The binder covers a largely helical surface of a DUF4158 domain-containing protein from Thermomonas, where hydrophobic side chains lie among charged ones. It is a minibinder of 66 residues in three helices.

Target sequence: MLAVKRKQMAAIGEVQLRNNLADFLGRHVDGLSSLPLDRLDAELDAIIAYCRKAGLKSQRAVASYALACSLFGNQRVAGDPSIIGVLADRSSSQLDRALLIEMWTAAAYGDYRRTQGG

Starting binder: SEDLLGLLAQEFSNSGPDDLEERIKDEVLQRFGDEIAKAGSAEEFNDVVRRYKRAAREEVERRRRQ

All structures and outcomes here are computed predictions, unverified by measurement. Each mutant is built on the current lead, initially the starting binder. Swapped residues always belong to the binder, and the partners they touch to the target.

## Mutant 1

Binder Leu5 touches target Glu102 and Ala106, while Phe45 rests against Met103, Trp104 and Ala107. Following L5Y + F45V, how does binding compare with the current lead?

Result: It is predicted to be worse. The mutant cannot be placed reliably. Valine may be too small to replace the ring, but either swap could be responsible.

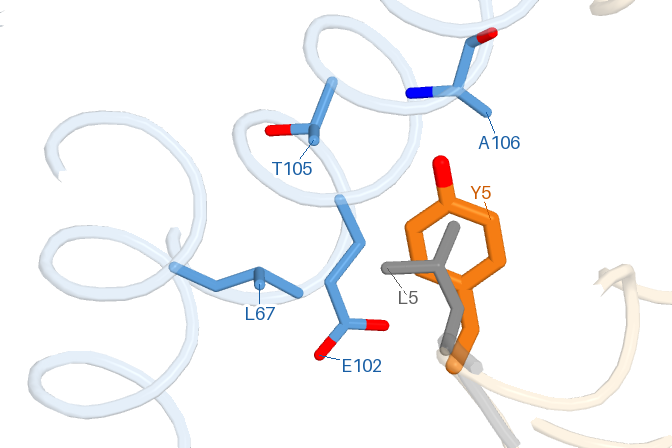
L5Y near target Glu102 and Ala106, with the old side chain gray, the new one orange and target residues blue. The close-ups each come from a single predicted structure, whose polar contacts are dashed; the text counts only contacts that most of the models share.

## Mutant 2

Binder Ser1 grazes Gly118, Leu5 meets Glu102 and Ala106, and Phe12 nestles among Leu17, Asn20, Leu21, Phe24, Gln59, Arg60 and Ala63. Does S1M + L5F + F12D improve binding?

Result: No, predicted binding worsens. No dependable pose emerges. Putting charged aspartate into a largely hydrophobic pocket is the likeliest cause, though it is not tested alone.

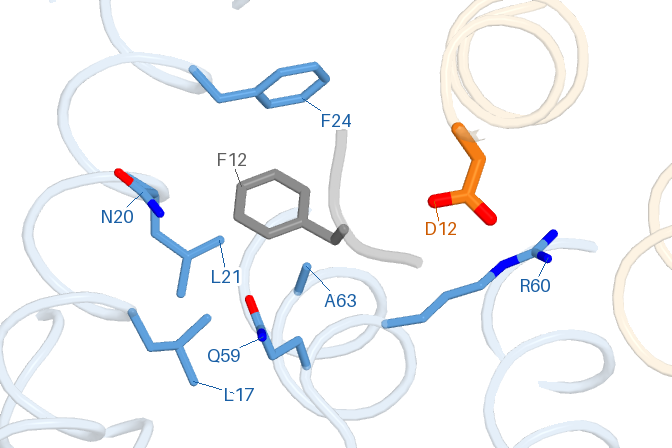
F12D laid onto the earlier pose, among target residues including Leu17, Leu21 and Phe24.

## Mutant 3

Binder Leu5 lies against Glu102 and Ala106, and Leu29 in helix 2 against Met103. What happens to binding with L5M + L29D?

Result: It is expected to deteriorate. Met5 reaches target Leu67, Glu102 and Thr105, but Asp29 only skims Leu99 and Met103, and binder Val48 and Lys53 lose contacts. Thinner packing around Met103 may be the cost.

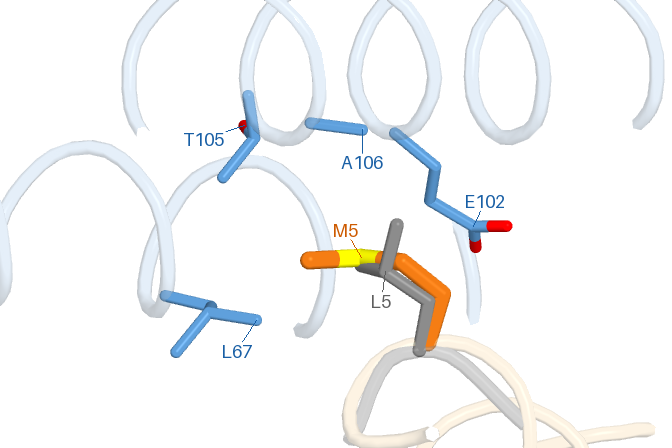
L5M beside target Leu67, Glu102, Thr105 and Ala106.

## Mutant 4

Binder Lys25 pairs with Asp96 and lies along Leu95 and Leu99, while Tyr52 touches Met103. Does K25R + Y52I compromise recognition of the target?

Result: Yes, predicted recognition suffers badly. There is no trustworthy pose to inspect. Arginine keeps the charge, so suspicion falls tentatively on the lost aromatic ring.

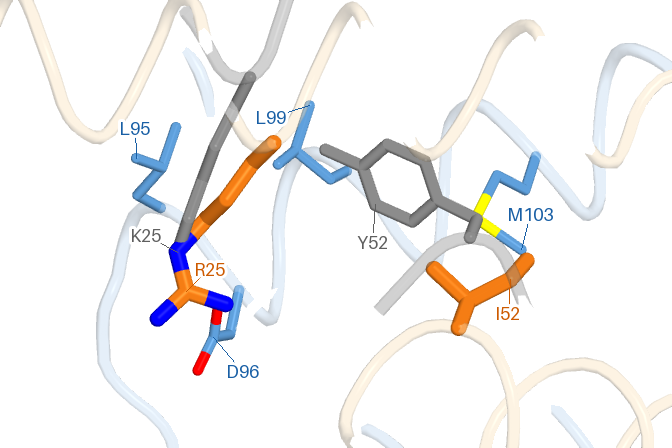
K25R + Y52I with target Leu95, Asp96, Leu99 and Met103.

## Mutant 5

Binder Glu2 has no steady partner, and Ala37, late in helix 2, brushes Ala106 and Gly110. In your view, does E2S + A37E make the binder stick better?

Result: Yes, predicted binding improves greatly, and this becomes the current lead. Ser2 stays free, while Glu37 meets Ala106. Binder Glu37 and Ala39 both gain backbone hydrogen bonds with target Arg114, which may secure this end of the helix.

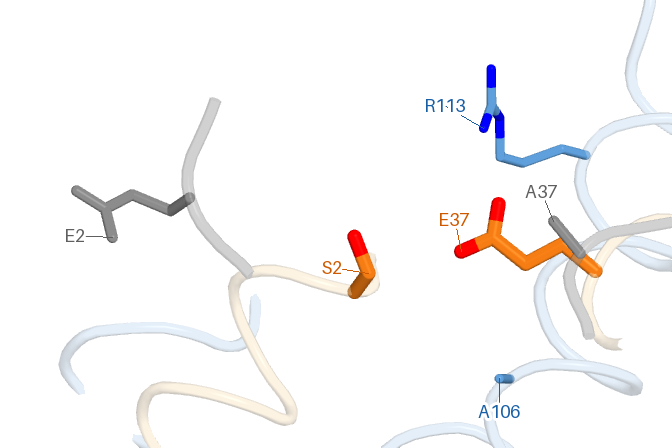
A37E + E2S, shown with target Ala106 and Arg113.

## Mutant 6

Binder Ser1 now grazes Tyr109, and Ala9 just reaches Arg60. After S1R + A9I, how does the binder compare with the current lead?

Result: It is predicted to bind far worse. Arg1 contacts Tyr109 but sits near the like charge of Arg113. Ile9 meets Arg60 and Glu102 as binder Phe12 loses its packing against Arg60. Repulsion and crowding may both contribute.

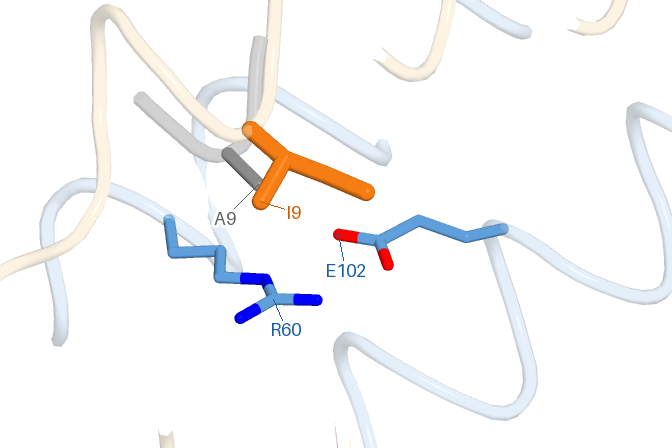
A9I with target Arg60 and Glu102.

## Mutant 7

Binder Phe12 fills the pocket beside Phe24, and Tyr52 in helix 3 leans on Met103. Does F12L + Y52F improve binding?

Result: Yes, in the prediction, and both swaps carry forward. Leu12 touches fewer residues (Phe24, Arg60, Ala63 and Ser64), Phe52 keeps Met103, and binder Leu4 moves to Ala106 and Tyr109. Shedding a hydroxyl may suit the hydrophobic surface, but neither swap is isolated.

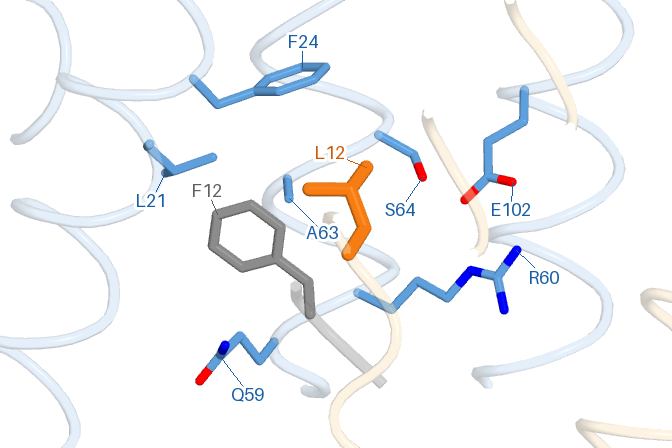
F12L among target residues including Phe24, Arg60, Ala63 and Ser64.

## Mutant 8

Binder Leu4 covers Thr105, Ala106 and Tyr109, Asp26 forms a salt bridge with Arg60, and Lys38 brushes Arg114. What happens when the binder carries L4S + D26E + K38Y?

Result: Modelled binding deteriorates. Glu26 keeps the bridge and Tyr38 lies against Arg114, but Ser4 holds nothing steadily. Losing the loop's hydrophobic contact is a plausible explanation.

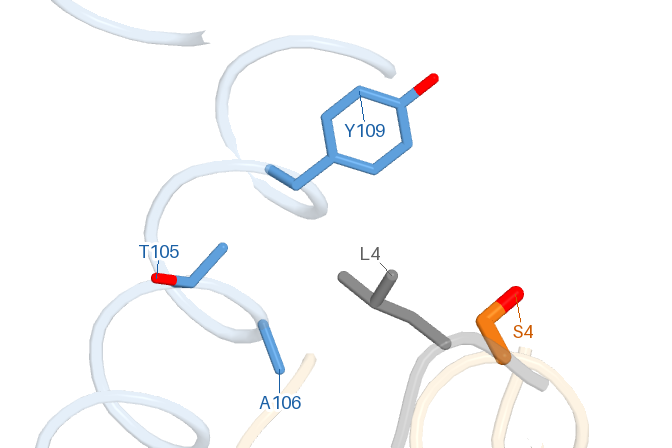
L4S beside target Thr105, Ala106 and Tyr109.

## Mutant 9

Binder Leu8 touches Glu102, Leu12 sits beside Phe24, and Lys38 skims Arg114. Does L8A + L12F + K38A compromise recognition?

Result: No, predicted recognition improves, making this the current lead. Phe12 regains Leu17, Asn20, Leu21 and Gln59, while both alanines make only glancing contacts. A fuller pocket may help, as may removing a positive charge near target Arg114.

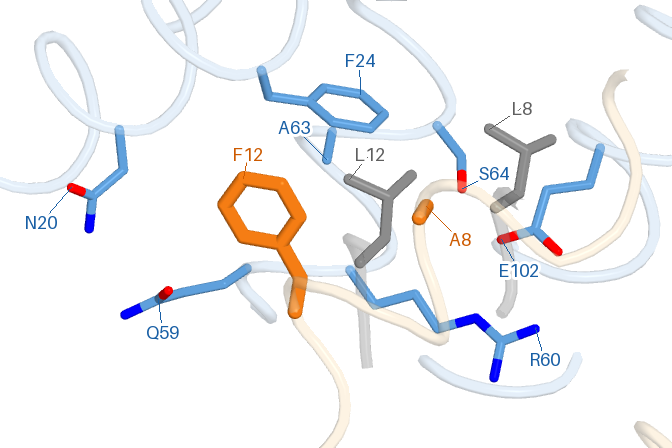
L12F + L8A with target residues including Asn20, Phe24, Gln59 and Glu102.

## Mutant 10

Binder Phe12 again reaches Leu17 in the pocket, and Asp26 pairs with Arg60. Would you expect F12M + D26Y to make the binder stick better?

Result: No, computed binding worsens. Met12 gains a backbone hydrogen bond with Gln59 but loses Leu17 and Arg60, and Tyr26 finds no lasting partner. Reduced packing, the missing salt bridge or both could explain it.

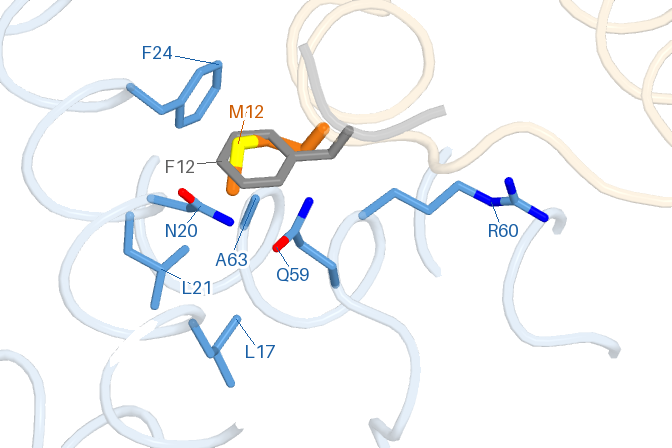
F12M among target residues including Leu17, Phe24, Gln59 and Arg60.

## Mutant 11

Binder Leu29 touches Met103. Glu37 contacts Ala106, bridges to Arg113 and has a backbone hydrogen bond with Arg114. Following L29K + E37D, how does binding compare with the current lead?

Result: It is predicted to be comparable. Lys29 lies along Leu99 and Met103 and pairs with Glu102, though close to positive Arg60. Its long carbon chain may substitute for leucine where aspartate could not. Asp37 retains only the backbone bond.

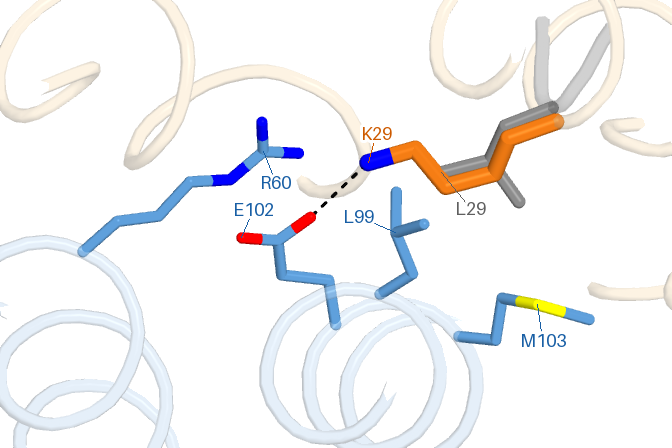
L29K with target Arg60, Leu99, Glu102 and Met103.

## Mutant 12

Binder Glu37 engages Ala106, Arg113 and Arg114, while Lys53 rests on Leu100. Does E37H + K53I improve binding?

Result: No, the predicted effect is roughly neutral. His37 keeps Ala106 and the Arg114 bond, and Ile53 has no steady contact. Both the Arg113 salt bridge and the lysine's packing appear dispensable.

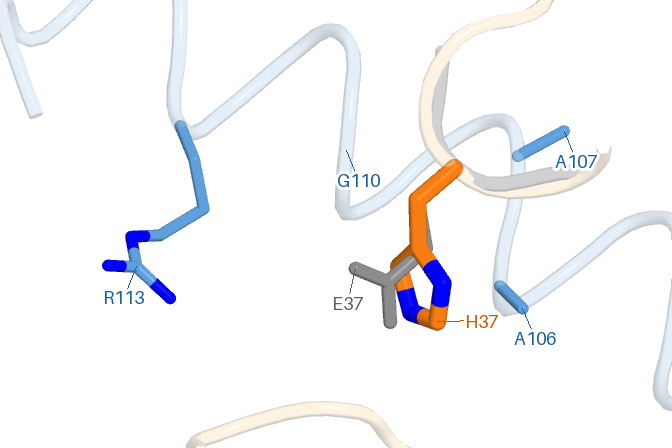
E37H near target Ala106, Ala107, Gly110 and Arg113.

## Mutant 13

In binder helix 3, Phe45 covers Met103, Trp104 and Ala107, and Phe52 covers Leu99 and Met103. What becomes of binding with F45I + F52V?

Result: It is expected to deteriorate sharply. No reliable pose is found. Smaller, branched side chains probably cannot span this hydrophobic patch, consistent with mutants 1 and 4.

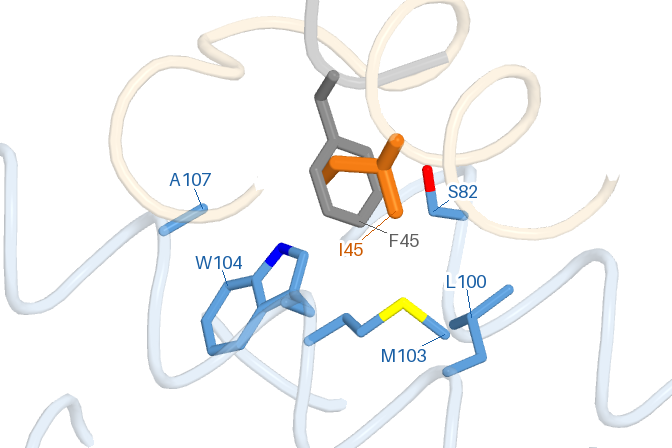
F45I with target residues including Met103, Trp104 and Ala107.

## Mutant 14

Binder Glu37 and loop residue Ala39 have backbone hydrogen bonds with Arg114, which Gly40 brushes. Does E37L + A39W + G40D compromise recognition?

Result: Yes, severely, according to the prediction. The pose shifts: Trp39 meets Trp104 and Ala107, Leu37 makes only light contact, and Asp40 has no steady partner. Both Arg114 bonds disappear, perhaps because the remodelled loop no longer fits as before.

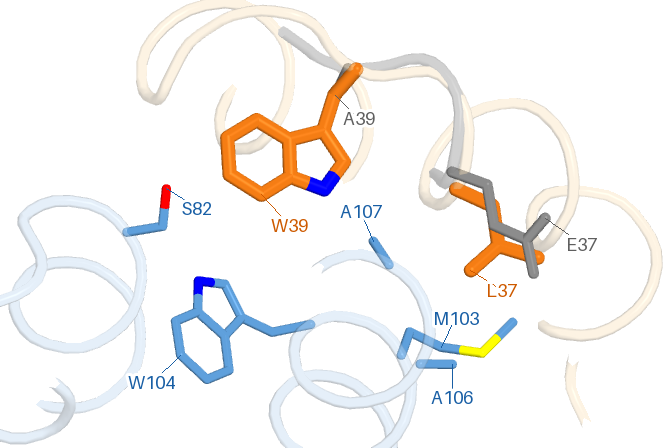
E37L + A39W near target Trp104, Ala106 and Ala107, with the old binder laid onto the new pose.

## Mutant 15

Binder Glu22 pairs with Arg60 and touches Leu95, while Val48 scarcely reaches Met103. Do you think E22M + V48W makes the binder stick better?

Result: No, predicted binding is far worse. Met22 keeps Leu95 but loses the salt bridge. Trp48 adds no real contact, and binder Phe45 and Val49 lose some packing, so its bulk may also disturb helix 3.

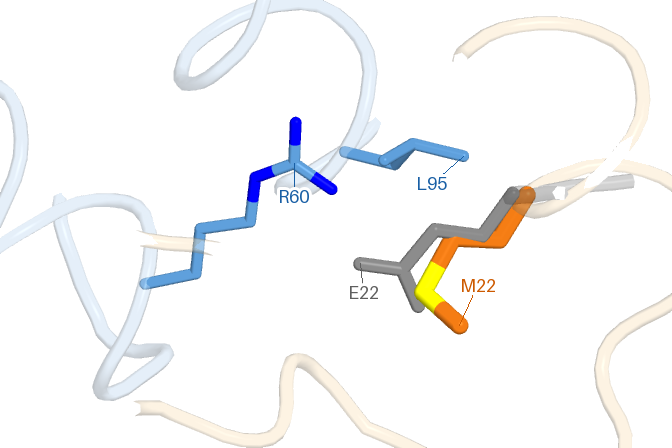
E22M beside target Arg60 and Leu95.

## Mutant 16

Binder Asn46 grazes Ser82, and Lys53 touches Leu100. With N46T + K53M, how does the binder compare with the current lead?

Result: It is predicted to bind comparably, and the current lead stays. Thr46 has no steady partner, while Met53 touches Asp96 and Leu100. These positions seem tolerant of change.

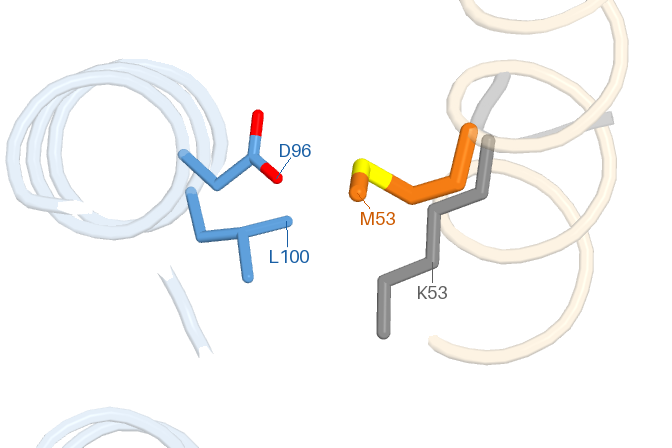
K53M with target Asp96 and Leu100.

## The overall lead

Mutant 9 is the best design, predicted to bind far better than the start. It carries E2S + L8A + A37E + K38A + Y52F, with position 12 back at phenylalanine.

Final binder: SSDLLGLAAQEFSNSGPDDLEERIKDEVLQRFGDEIEAAGSAEEFNDVVRRFKRAAREEVERRRRQ

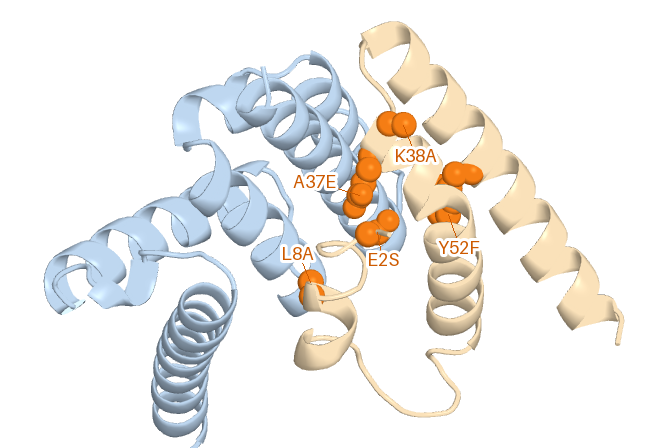
The final complex, with the target pale blue, the binder pale orange and side chains that differ from the start as orange spheres.

Every mutant combines swaps, so lessons about single positions are inferences. The predictions favor hydrophobic cover of the target surface around Met103, with phenylalanines at binder positions 45 and 52 and a side chain with enough hydrocarbon at 29. The pocket beside target Phe24 suits a large hydrophobic residue at binder position 12, where phenylalanine makes the broadest contact and leucine is workable. Binder Leu4 adds packing near target Tyr109.

Around this core, the predictions favor acidic residues at binder positions 22 and 26 facing target Arg60, and backbone hydrogen bonds linking binder positions 37 and 39 to target Arg114. Glutamate, aspartate and histidine all serve at 37. They disfavor aspartate at 12 or 29, smaller branched residues at 45 and 52, added bulk at 9, 39 or 48, and a positive charge at position 1 beside target Arg113.